# Shaping a nanobody against KaiB

The binder covers a patch of KaiB where a helix lies beside a β-strand, with loops at the margins. Exposed hydrophobic side chains mix here with acidic ones. KaiB, in this case from Pseudomonadota, is a circadian clock protein, and the binder is a nanobody.

Target sequence: MTSDAAVPIPDPGRYKLCLFVTGSTPRSARAIENMQKICDENLHGRYDLEIIDVYENPEATRDLQIIATPTLVKILPEPLRRIIGDLSDKERVLAGLNLAPVGAAHNRSK

Starting nanobody: QVQLQESGGGLVQAGDSLRLSCAASGRTSSDYTLGWFRQAPGKEREFVAASGLFELIPDSVKGRFTISRNNAKNTVYLQMNSLKPEDTAVYYCVAQPRRSVIIRIGGRGYNYWGQGTQVTVSS

Numbering is sequential along each chain, without an antibody scheme. All structures and changes in binding come from computation, and no experiment has checked them. Each mutant carries swaps made together in the nanobody and is compared with the working design, the best so far.

## CDR2 and the target's Gly23–Ser24 loop

The first mutant combines L53I, P58E and I102L. The binder's Leu53 rests on the target's Gly23 and Ser24, while its Pro58 and Ile102 graze target residues Gln36 and Ile51. The result is a poorer predicted binder. No reliable pose emerges, so the cause stays open.

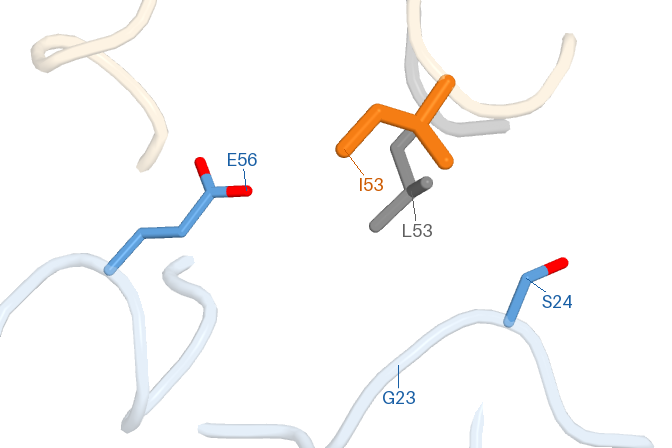
L53I overlaid on the earlier pose near Gly23, Ser24 and Glu56, with the old side chain gray, the new one orange and target residues blue. Dashes in these pictures mark polar contacts in a single prediction; the text follows the consensus of the predictions, so the two can differ.

Next come F54M and I103W. Phe54 lies against the target's Val21, Gly23, Ser24, Ser28 and Ile32, and Ile103 skims the target strand from Leu49 to Ile51. By the model, this mutant is less likely to bind. Its placement is uncertain, but flexible methionine may replace a broad ring badly.

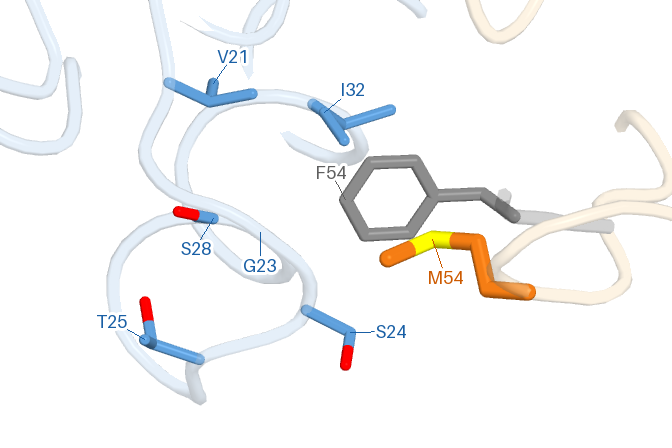
F54M beside the target's Val21, Gly23, Ser24 and Ile32.

D59S and I103K replace light contacts, with the target's Lys37 and its strand respectively. Again the predicted binder is poorer, with no dependable pose. Lysine may be unwelcome beside the hydrophobic Leu49 and Ile51 of the target.

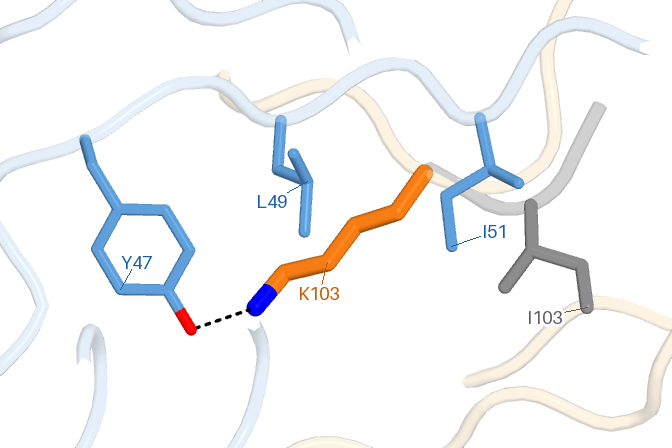
I103K near the target's Tyr47, Leu49 and Ile51.

F54Q changes the same well-packed ring, and R99D alters a residue that brushes the target's Glu56 and Asn57. Binding is less likely, by the model, and the complex is not placed with confidence. Losing the ring could hurt, as could bringing an acid near that glutamate.

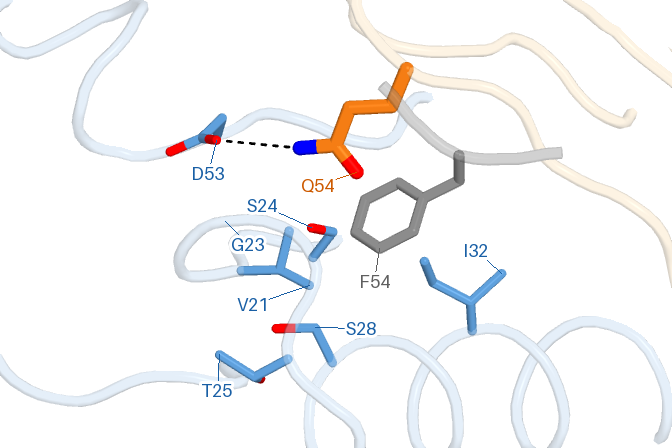
F54Q among the target's Val21, Gly23, Ser24 and Ile32.

## CDR3 along the target strand

Consider L53S, S100G and I105L. Leu53 sits on the target's Gly23 and Ser24, Ser100 makes a backbone hydrogen bond to the target's Glu56, and Ile105 leans on its Tyr47. This is a better predicted binder and becomes the working design.

The pose shifts. Ser53 has no steady contact and Gly100 only faint ones, but Leu105 packs against the target's Leu49 and bonds to it backbone to backbone. The binder's Arg98 gains a salt bridge to target Glu56, and its Val101 and Ile102 settle on target Glu50 and Asp53. A closer fit along the strand probably helps, though no swap can be credited alone.

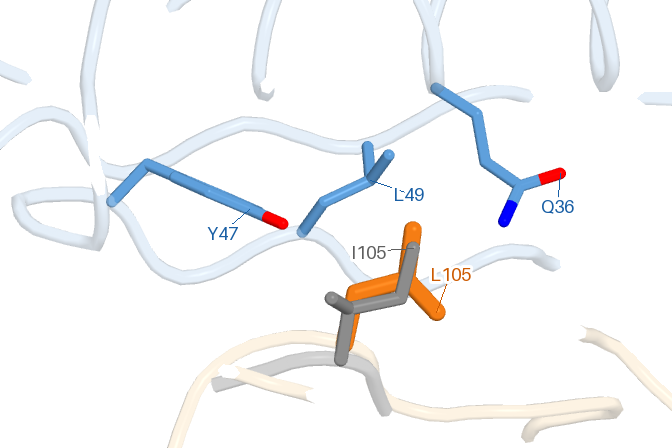
I105L with the target's Gln36, Tyr47 and Leu49.

R98Y, I102V and I103P alter that salt-bridging arginine and the isoleucines whose backbones now hydrogen-bond to the target's Ile51. The mutant is far less likely to bind, by the model. No trustworthy pose remains. Tyrosine lacks the charge and proline lacks a backbone NH, so both kinds of attachment may suffer.

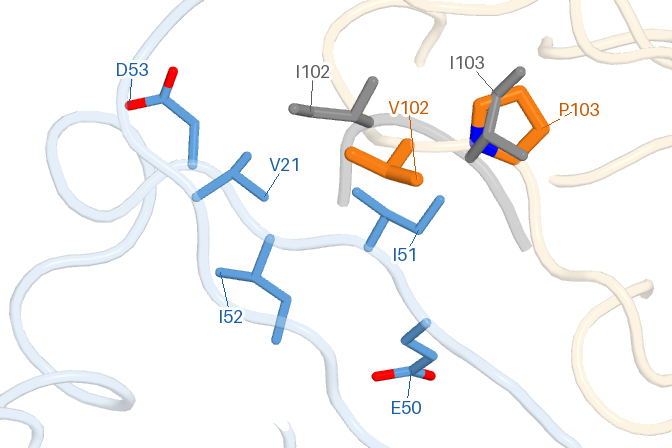
I102V and I103P overlaid on the earlier pose, along the target's Glu50 to Asp53.

G107P and Y110D change residues with no steady target contact. They give a better predicted binder, and both are carried forward. Pro107 packs on the target's Gly45 and Leu105 reaches its Gln36, while Asp110 makes no lasting contact. Proline may steady the loop as well as add surface.

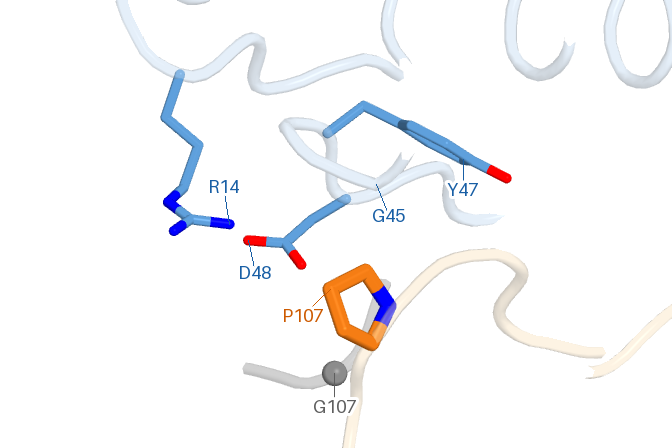
G107P near the target's Arg14, Gly45 and Tyr47.

G100Y and L105F enlarge a glycine with a backbone hydrogen bond to the target's Asn57 and a leucine resting on its Gln36 and Leu49. The model rates this mutant less likely to bind. Yet Phe105 extends to the target's Ile32 and Ile51, and Tyr100 bonds to its Asp53 backbone. Meanwhile the binder's Arg98 trades target Glu56 for Glu50, and its Asp59 leaves target Glu33. The added bulk may disturb more than it gains.

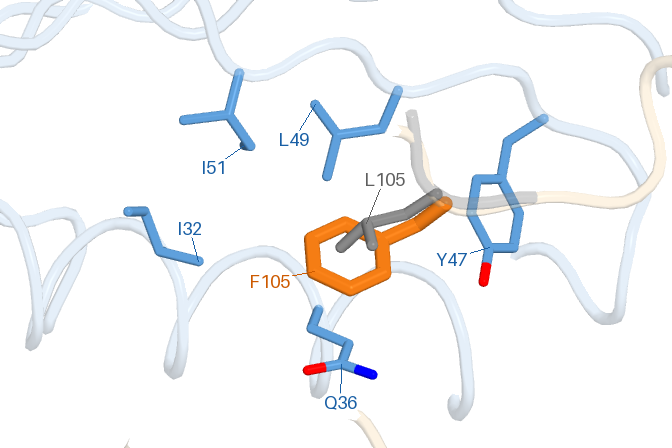
L105F among the target's Ile32, Gln36, Leu49 and Ile51.

In T28I with R108Y, the CDR1 threonine has no steady contact and the arginine just reaches the target's Asp48. This mutant is more likely to bind, by the model, and takes over as the working design. Ile28 stays off the interface, whereas Tyr108 packs on the target's Arg14 and hydrogen-bonds to its Gly45 backbone. The binder's Lys62 also meets target Ala29, though its Leu105 leaves target Gln36. A neutral ring plausibly suits a neighboring arginine better than another positive charge does.

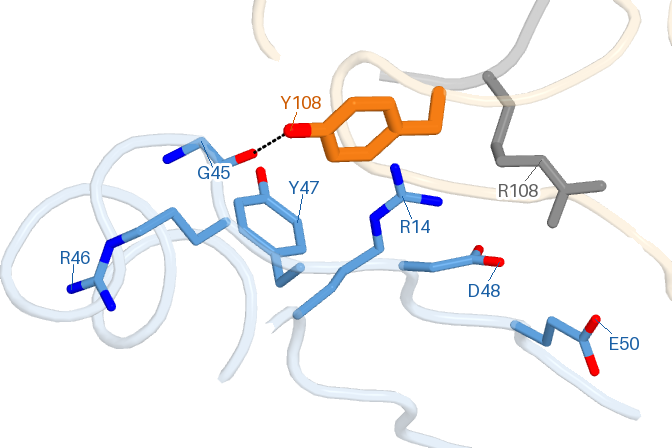
R108Y beside the target's Arg14, Gly45 and Asp48.

## The helix face and both ends of the strand

Now take S53K and G106V. Ser53 by this stage hydrogen-bonds to the target's Glu56, and Gly106 grazes its Tyr47. The predicted binder is much poorer and has no credible pose. Although lysine could pair with glutamate, either position may lack room for a larger residue.

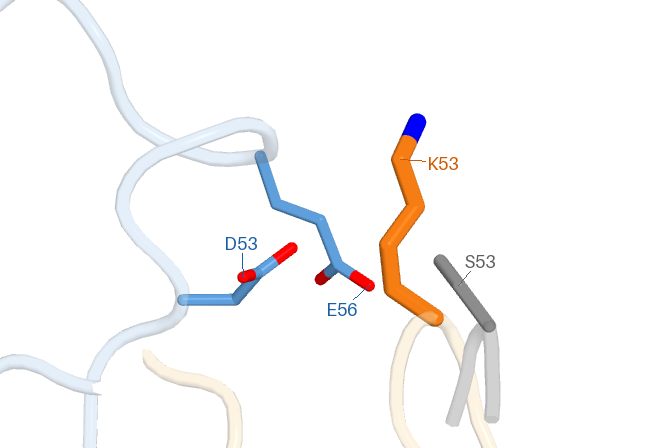
S53K overlaid on the earlier pose, near the target's Asp53 and Glu56.

P58A and L105V trim a proline lying on the target's Glu33 and a leucine that packs on its Leu49 and Ile51 and bonds to the Leu49 backbone. By the model, binding becomes far less likely. The nanobody moves, Ala58 loses steady contact and Val105 leaves the target's Leu49. Framework Phe47 also gives up the target's Ile32 and Gln36. The smaller side chains may fail to hold the pose.

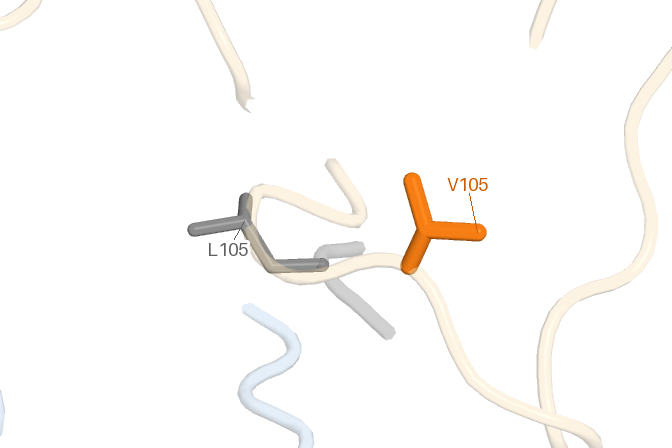
L105V, with the old binder laid onto the new pose and no target residue close enough to draw.

P58R changes that proline again, and R104K replaces an arginine salt-bridged to the target's Glu50. A much poorer predicted binder results. Arg58 only brushes the target's Gln36, and Lys104 touches its Glu50 without the bridge. The binder's Asp59 loses its bond to target Ala29 and sits unfavorably near target Glu33. Keeping a positive charge at 104 may not preserve the geometry.

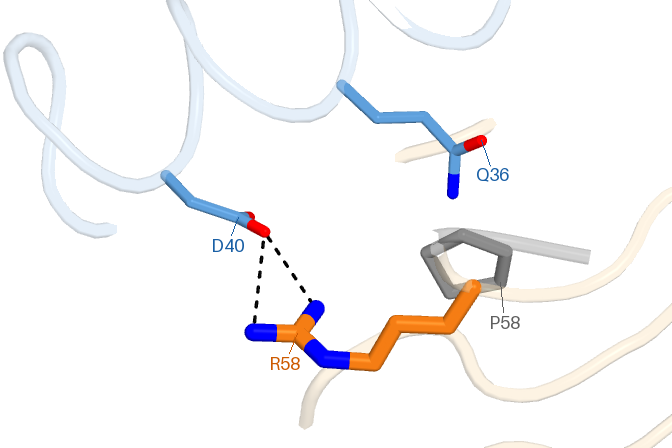
P58R near the target's Gln36 and Asp40, with the old binder laid onto the new pose.

L105V returns with Y108G, shortening the leucine on the strand and removing the ring from the target's Arg14 and Gly45. This mutant is far less likely to bind, by the model. Val105 keeps its packing and backbone bond with the target's Leu49 but misses Ile51, and Gly108 scarcely reaches target Asp48. Lost side-chain packing is the likely cost.

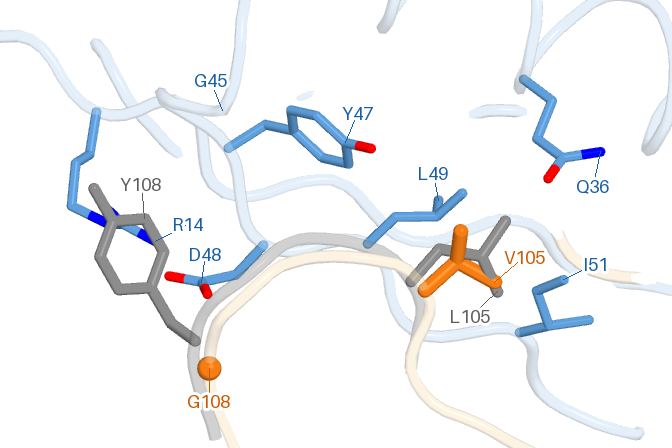
L105V and Y108G with the target's Arg14, Gly45, Leu49 and Ile51.

Next, D59N accompanies G106S. Asp59 bonds to the backbone of the target's Ala29 and packs on its Ala29, Arg30 and Glu33, while Gly106 skims target Tyr47. The pair makes a far poorer predicted binder. Ser106 gains a hydrogen bond to the target's Asp48, but the pose shifts, leaving Asn59 only glancing at target Lys37 and the binder's Phe47 without its helix contacts. The new bond apparently cannot repay those losses.

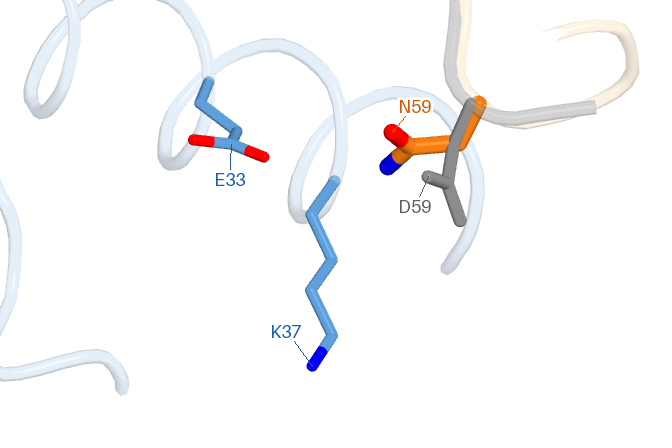
D59N near the target's Glu33 and Lys37, with the old binder laid onto the new pose.

E55D and L56D alter a glutamate that brushes the target's Ser24 and a leucine packed on its Ile32 and Ile51. The model finds binding much less likely and offers no firm pose. Burying a carboxylate against isoleucines would be costly.

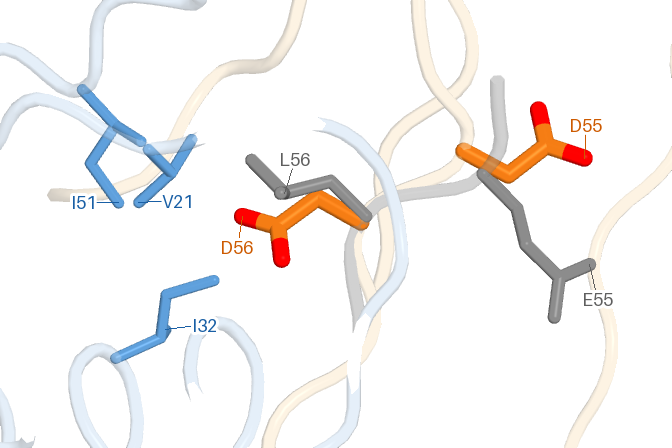
L56D and E55D overlaid on the earlier pose, near the target's Val21, Ile32 and Ile51.

With G100T and I102Y, the old glycine bonds to the target's Asn57, and the isoleucine bonds to its Ile51 backbone and rests on its Asp53. The outcome is a far poorer predicted binder. In a shifted pose, Thr100 loses its hydrogen bond, and Tyr102 keeps the backbone pairing but leaves target Asp53. The binder's Phe47 again loses its helix contacts, perhaps because the bulkier loop reseats the nanobody.

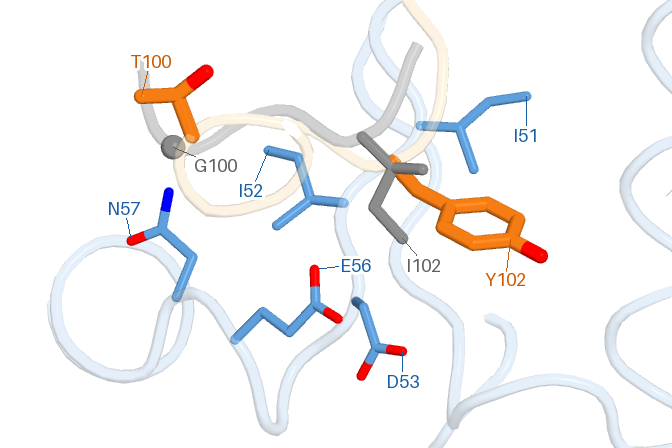
I102Y and G100T along the target's Ile51, Asp53 and Asn57.

P58A is then paired with R104Y, changing the residues that meet the target's Glu33 and Glu50. This mutant is much less likely to bind, by the model. Ala58 has no stable contact, and Tyr104 lies on the target's Leu49 and Glu50 but cannot form a salt bridge. Binder residues Ser53, Leu56 and Asp59 also lose contacts, suggesting that CDR2 loosens.

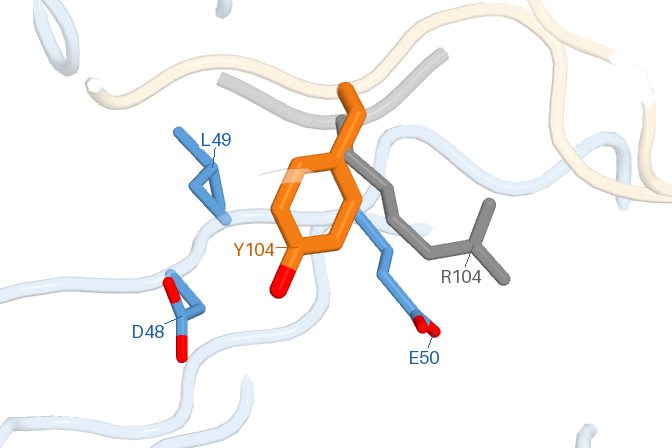
R104Y beside the target's Asp48, Leu49 and Glu50.

F54K and L56F replace the ring on the target's Gly23, Ser24 and Asp53 and the leucine on its Ile32 and Ile51. The predicted binder is far poorer. Lys54 makes only marginal contact, while Phe56 turns to the target's Val21, Gly23 and Asp53. It seems to cover part of the vacated site at the expense of the isoleucines.

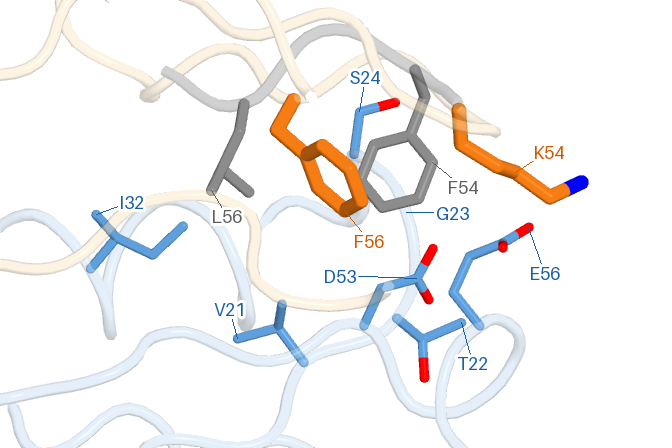
L56F and F54K near the target's Val21, Gly23, Ile32 and Asp53.

## The assembled interface

The best design overall carries T28I, L53S, S100G, I105L, G107P, R108Y and Y110D. It is a far better predicted binder than the start, with a confidently modelled interface.

Final nanobody: QVQLQESGGGLVQAGDSLRLSCAASGRISSDYTLGWFRQAPGKEREFVAASGSFELIPDSVKGRFTISRNNAKNTVYLQMNSLKPEDTAVYYCVAQPRRGVIIRLGPYGDNYWGQGTQVTVSS

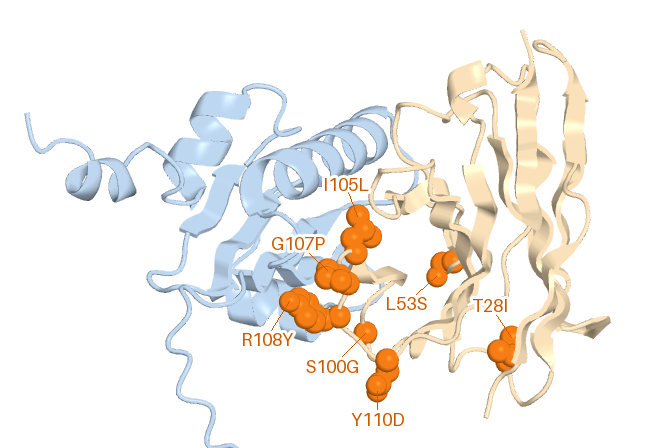
The whole final complex, with KaiB pale blue, the nanobody pale orange and side chains that differ from the start as orange spheres.

Since swaps always came in groups, preferences at single positions are inferences. The predictions favor a CDR3 whose residues 102, 103 and 105 pair backbone to backbone with the target's Ile51 and Leu49, with isoleucine at 102 and 103 and leucine at 105. Binder arginines at 98 and 104 meet the target's Glu56 and Glu50, and proline at 107 and tyrosine at 108 cover its Gly45 and Arg14.

Across the loop and helix, the predictions favor the binder's Ser53 for hydrogen bonding, Phe47, Phe54 and Leu56 for hydrophobic packing, and Pro58 and Asp59 against the helix. They argue against enlarging the binder's Gly100 or Gly106, shortening its Leu105, putting proline in the paired stretch, or placing charges on the target's hydrophobic patch.